# Reshaping a nanobody against a DNA methyltransferase

A tryptophan, set on a helix among charged residues and histidines, is the landmark of this site. It belongs to our target, the 6-O-methylguanine DNA methyltransferase DNA binding domain protein from Streptococcus.

Target sequence: MSNLNQEIIQSVLSLVDTIPSGRVATYGQIARLIGQPKNARLVGKILSQSELYGGKHPCHRVVNAAGRLAPGWEDQRHLLWAEGVDLKANCCVDLKRYQWER

The binder is a 122-residue nanobody that starts as: DVQLVESGGGLVQAGGSLRLSCAASGFTVGNAVMYWGRQAPGKGREWVSGIKQNGGSTAYASSVKGRFTISRDNAKNTLYLQMNNLKPEDTALYYCARLVYVSGSGNWDIYWGQGTQVTVSS

In silico complex, binder last:
């Protein structure tokens, strides 16, 4: 906690808040957009701990580079389905179809 | 005050059928995104089937597709799950849930019922 920059945390959470319903972003995409392109793992860590930083954030809209959902988060699939984001047969999001264009 | 009360569970032999009901109050089921989930003993929760607002789509987990049908009756404000050709692996606590989009945050609240037990014997 003391090793994480609060400005980076706020940049990640503020950017995630802007992902439209019906679209997804990848961790690497978020990292690039906040000016930290080599820090996709940090983005993943911040989002996995988002409740520690206050507020509810649409973290369900963030997936990995293959479109894979977060392991152990059963509700992520339900939330994406409610927003019109379908999964492929391999249970990944079709990024060609649903990736946020930023 | 949103409430969801499931019923219709019970003991049934494999190959049999049950219809689960989820009586809703505090909102209109036709305006809601809802789903059925289940939790088998010692397992995590599993999404079974979902239904969107009136005019919207339904979806099913691959394990139940072709055997289970989700529906609603707006006059009775009730969600249903028709379960046919039941198998022992369908044994679980079945619960209905409502998703509520929180405007301004881009996130969802989830409300669950208490569940109804379905036990399928061989």

Every structure and binding change here is computed, and none is an experimental observation. Numbering runs sequentially along each chain, without an antibody scheme. Each mutant alters the binder and is compared with the working design, the best one so far.

## 1. Ile110→Tyr

Consider Ile110→Tyr. Is it worth making?

Prediction: Probably not; binding is expected to fall.

In CDR3, Ile110 rests against target Asp75. Tyrosine keeps that contact, reaches target His78 and Leu79, and hydrogen-bonds to His78. However, binder Val33 and Trp47 lose their packing against target Trp81, which may outweigh the local gain.

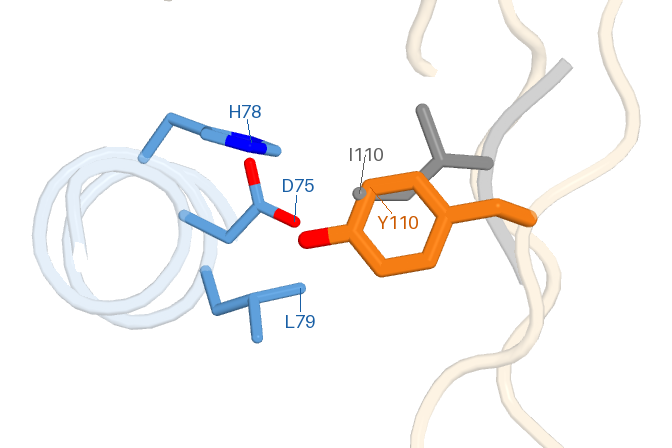
Ile110→Tyr beside target Asp75, His78 and Leu79, with the old side chain gray, the new one orange and target residues blue. Throughout, dashed lines are the polar contacts of just the one model drawn; the discussion ignores those that don't recur across predictions.

## 2. Gly50→Trp

Is the binder improved by Gly50→Trp?

Prediction: It appears not; computed binding worsens sharply.

Gly50, in CDR2, only grazes target Trp81, and the mutant cannot be placed reliably on the target. Glycine has no side chain, so there may be no room here for an indole ring.

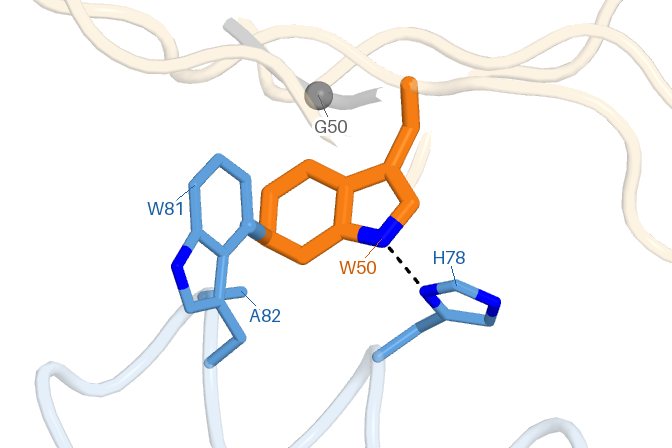
Gly50→Trp with target His78, Trp81 and Ala82.

## 3. Gly50→Lys

Would you say Gly50→Lys binds more tightly or more loosely than the working design?

Prediction: Far more loosely, as modelled.

Glycine's light touch on target Trp81 again gives way to an uncertain pose. Lysine is flexible, but it still needs space, and burying its charge could be costly.

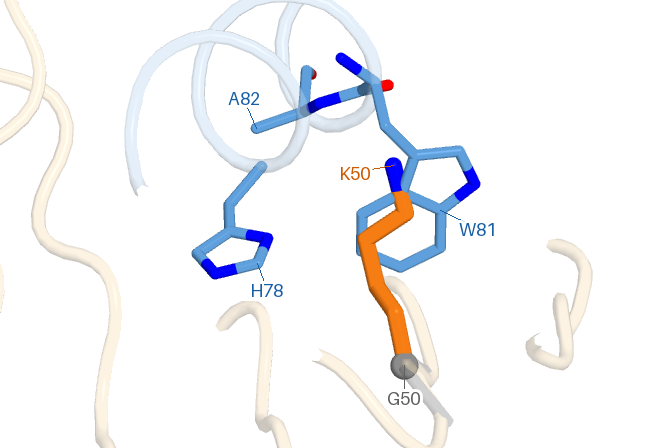
Gly50→Lys, laid onto the earlier design's pose, with target His78, Trp81 and Ala82.

## 4. Asp109→Tyr

What about Asp109→Tyr: is it worthwhile?

Prediction: Probably not; a steep fall in binding is predicted.

Asp109, in CDR3, forms a salt bridge with target Lys56. With tyrosine, no dependable complex emerges, plausibly because a bulky neutral ring cannot replace that charge pairing.

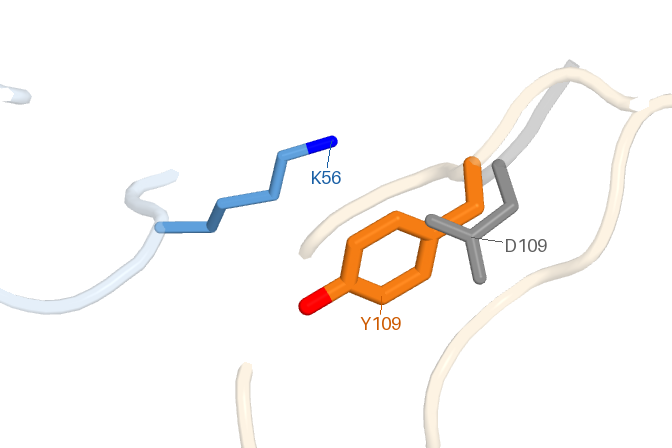
Asp109→Tyr with target Lys56.

## 5. Trp108→His

Does Trp108→His improve the binder?

Prediction: Apparently not; modelled binding is much weaker.

Trp108, in CDR3, lies against target Leu79, Ala82 and Glu83 and hydrogen-bonds to Glu83. Histidine leaves the binding mode unresolved. It can also donate a hydrogen bond, but its smaller, more polar ring probably cannot cover this helical patch.

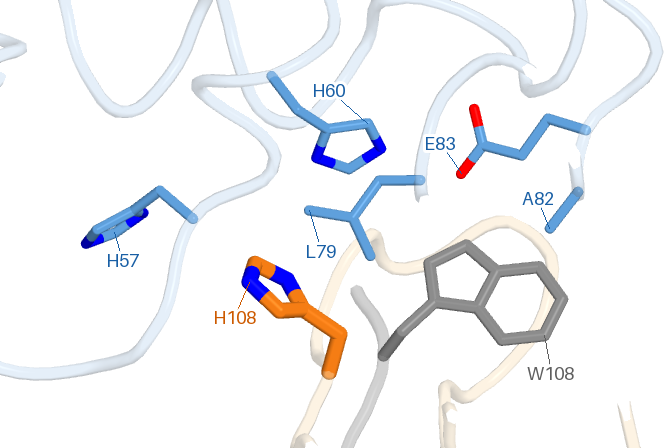
Trp108→His with target His57, His60, Leu79, Ala82 and Glu83.

## 6. Tyr35→His + Ala59→Tyr

Can you tell whether Tyr35→His + Ala59→Tyr tightens or loosens binding?

Prediction: It is expected to loosen it.

Tyr35 in CDR1 packs against target His78, and Ala59 in CDR2 against target Trp81. The mutant has no trustworthy pose. Lost packing or new crowding could be responsible, and we cannot separate the replacements.

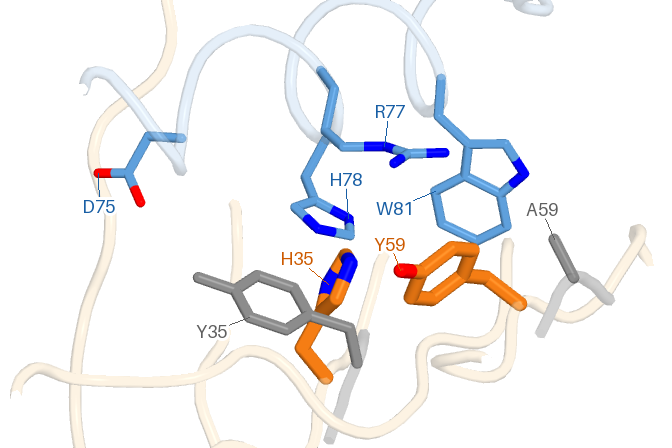
Tyr35→His + Ala59→Tyr with target Asp75, Arg77, His78 and Trp81.

## 7. Gly106→Trp

Suppose we make Gly106→Trp. Is that worth it?

Prediction: Probably not; predicted binding drops heavily.

Gly106, in CDR3, hydrogen-bonds through its backbone to target Arg61. With tryptophan, the binder's placement becomes doubtful. The loop may need glycine's small size or backbone freedom to approach so closely.

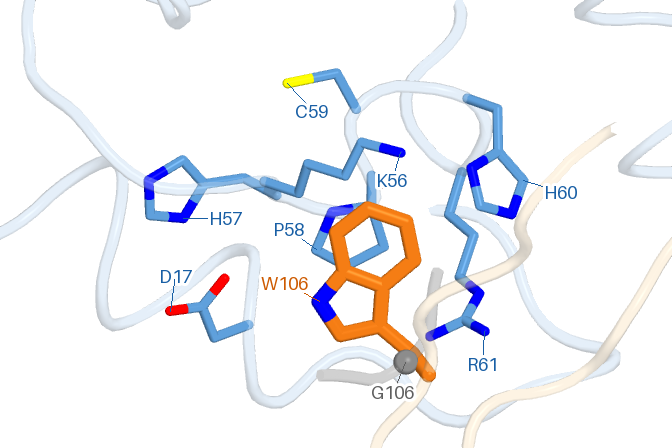
Gly106→Trp, laid onto the earlier design's pose, with target Asp17, Lys56, His57, Pro58, Cys59, His60 and Arg61.

## 8. Asn31→Thr + Ser105→Thr

Is the binder better with Asn31→Thr + Ser105→Thr?

Prediction: It appears not; computed binding stays about the same.

Position 31, in CDR1, makes no lasting target contact either way. In CDR3, threonine at 105 brushes target Lys56 and Pro58 just as serine does. These mild replacements are not carried forward.

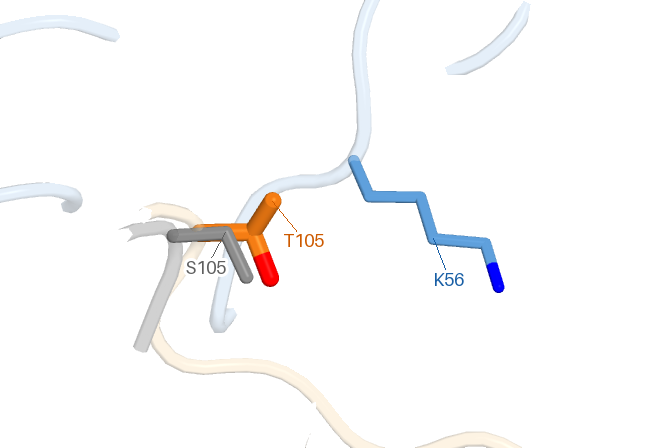
Ser105→Thr with target Lys56.

## 9. Gly50→Tyr

Would you expect a tighter or looser hold from Gly50→Tyr?

Prediction: A much looser hold is computed.

Where glycine skims target Trp81, tyrosine yields no convincing arrangement. Tryptophan, lysine and tyrosine differ chemically yet fare alike, which suggests that size is the problem.

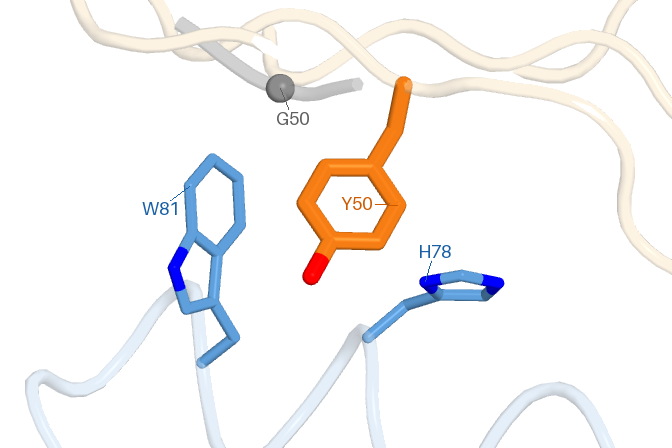
Gly50→Tyr with target His78 and Trp81.

## 10. Lys52→Ala

Think about Lys52→Ala. Would it pay?

Prediction: Probably not; a large loss of binding is expected.

Lys52, in CDR2, lies along target Trp81 and Ala82 and hydrogen-bonds to the Trp81 backbone. The mutant's pose is uncertain, possibly because alanine offers neither the long carbon chain nor the amino group.

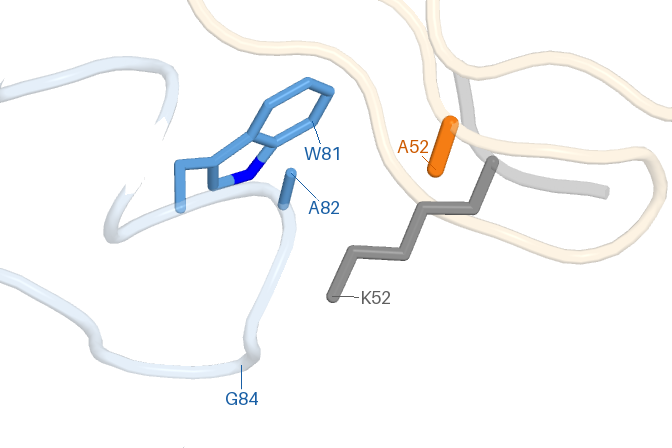
Lys52→Ala with target Trp81, Ala82 and Gly84.

## 11. Tyr35→Val

Is the binder improved by Tyr35→Val?

Prediction: Seemingly not; modelled binding hardly changes.

Valine keeps tyrosine's contact with target His78 and adds target Trp81, while binder Trp112 now meets His78. This repacking may compensate for the missing ring. The starting sequence remains the working design.

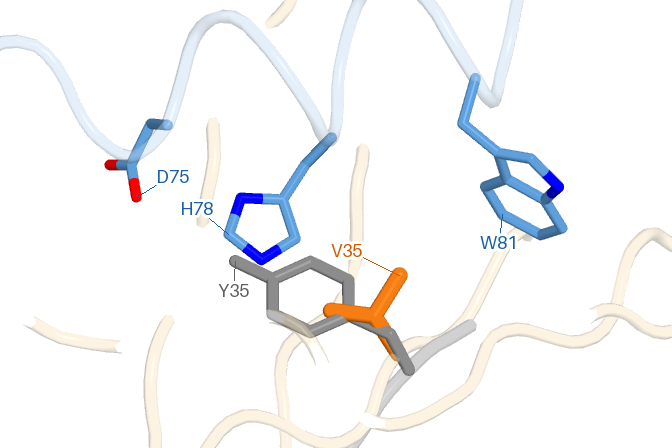
Tyr35→Val with target Asp75, His78 and Trp81.

## 12. Asn107→Asp

Would you say Asn107→Asp binds more tightly or more loosely?

Prediction: More tightly, as modelled.

Asn107, in CDR3, hydrogen-bonds to the backbone of target His57. Aspartate instead packs against target Lys56 and His57 and forms a salt bridge with Lys56, which binder Val102 now also contacts. Adding complementary charge with little change in size is the likely benefit. Asp107 joins the working design.

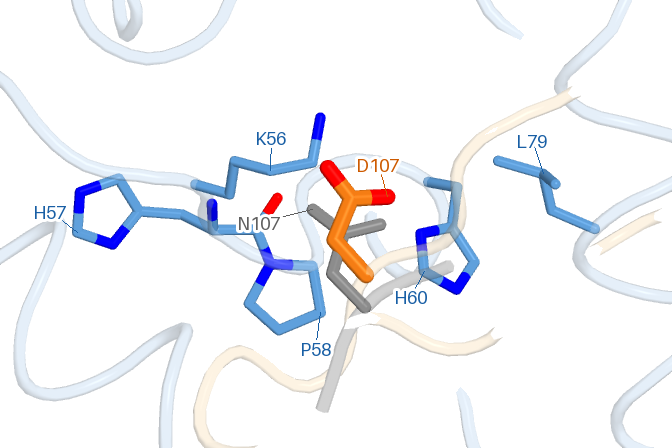
Asn107→Asp with target Lys56, His57, Pro58, His60 and Leu79.

## 13. Tyr101→Arg + Asp109→Glu

Consider Tyr101→Arg + Asp109→Glu. Is the pair worth making?

Prediction: Probably not; binding is predicted to fall sharply.

Both sit in CDR3. Tyr101 grazes target Arg61, whereas arginine finds no steady partner. Glu109 keeps its charge but trades the salt bridge with target Lys56 for a faint touch. Binder Asp107 loses its bridge to that lysine too, and binder Ser105 its packing. Disrupting this cluster probably matters, though neither replacement is tested alone here.

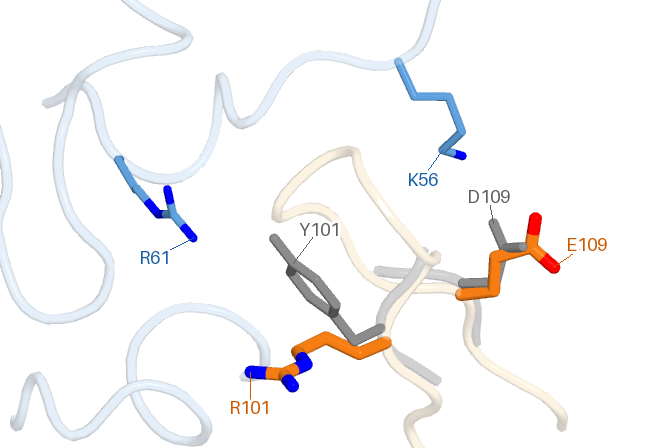
Tyr101→Arg + Asp109→Glu with target Lys56 and Arg61.

## 14. Val102→Trp + Ser105→His

Does Val102→Trp + Ser105→His improve the binder?

Prediction: It appears not; computed binding is far worse.

Val102 and Ser105, in CDR3, both press against target Lys56, while their larger replacements hold no stable target contact. Binder Asp107 exchanges packing against target His57 for a hydrogen bond to target His60, and the backbone of binder Trp108 hydrogen-bonds to Lys56. The new bonds seemingly cannot repay the lost packing.

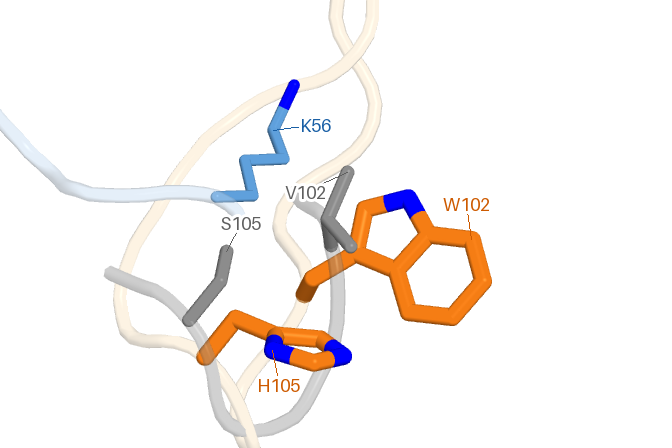
Val102→Trp + Ser105→His with target Lys56.

## 15. Tyr35→Trp + Ser105→Asn

Can you tell whether Tyr35→Trp + Ser105→Asn tightens or loosens binding?

Prediction: It is expected to tighten it.

Trp35 extends tyrosine's contact with target His78 to neighbouring Asp75 and Leu79. Asn105 keeps serine's packing against target Lys56 and adds a hydrogen bond to its backbone, while binder Tyr101 gains one to target Arg61. Binder Val33, Trp47 and Val102 lose packing against target Trp81, Arg77 and Lys56, respectively. The broader ring, the new amide or both may explain the gain, and both replacements are kept.

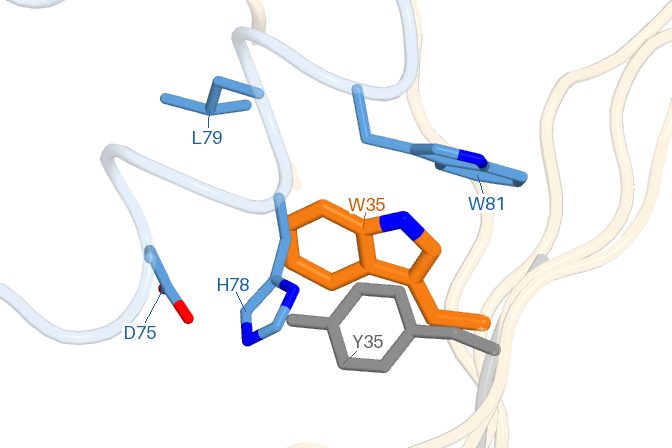
Tyr35→Trp with target Asp75, His78, Leu79 and Trp81.

## 16. Tyr101→Arg

What about Tyr101→Arg by itself: is it worthwhile?

Prediction: Probably, yes. A gain in binding is predicted.

Arginine trades tyrosine's hydrogen bond to target Arg61 for one to target Ser21. Binder Asn105 leaves target Lys56, hydrogen-bonds to the backbones of target Asp17 and Ile19, and settles against target Pro20. These contacts apparently outweigh placing a positive charge near Arg61, and Arg101 is kept. The contrast with mutant 13 casts suspicion on Glu109, although binder positions 35 and 105 also differ.

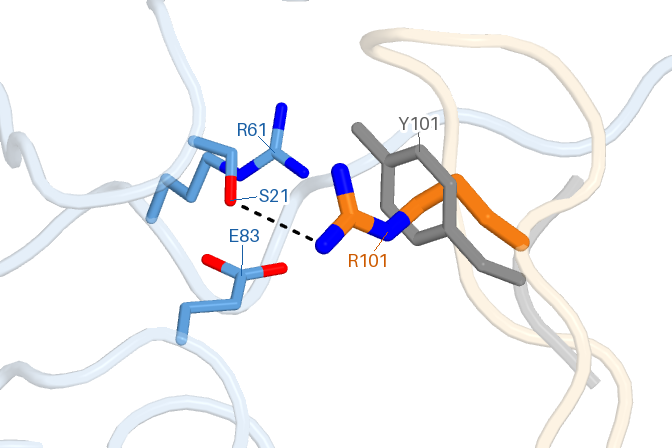
Tyr101→Arg with target Ser21, Arg61 and Glu83.

## What this target wants

The best design carries Tyr35→Trp + Tyr101→Arg + Ser105→Asn + Asn107→Asp. It is predicted to bind far better than the start, with a confidently modelled interface.

Final sequence: DVQLVESGGGLVQAGGSLRLSCAASGFTVGNAVMWWGRQAPGKGREWVSGIKQNGGSTAYASSVKGRFTISRDNAKNTLYLQMNNLKPEDTALYYCARLVRVSGNGDWDIYWGQGTQVTVSS

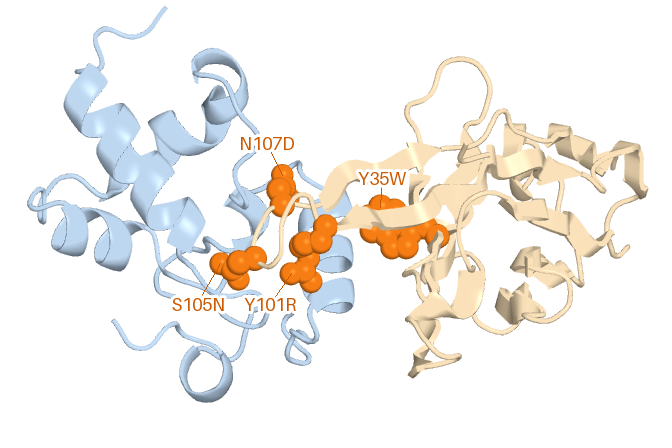
The final complex, with the target pale blue, the binder pale orange and side chains that differ from the start as orange spheres.

Along the target helix from Asp75 to Glu83, the predictions favor broad aromatic packing from binder Trp108, with Lys52 reaching the backbone of target Trp81. Binder position 35 is more permissive: valine matches tyrosine, and tryptophan is part of a favorable pair.

Around target Lys56, they favor short acidic side chains, binder Asp107 and Asp109. Nearby, binder Gly106 offers its backbone to target Arg61, while the polar Arg101 and Asn105 hydrogen-bond to the target's Asp17 to Ser21 stretch.

They disfavor large side chains at binder Gly50 or Gly106, shrinking Lys52 or Trp108, tyrosine at 109 or 110, and bulky rings at 102 and 105 together. Weigh each new contact against what it disturbs elsewhere.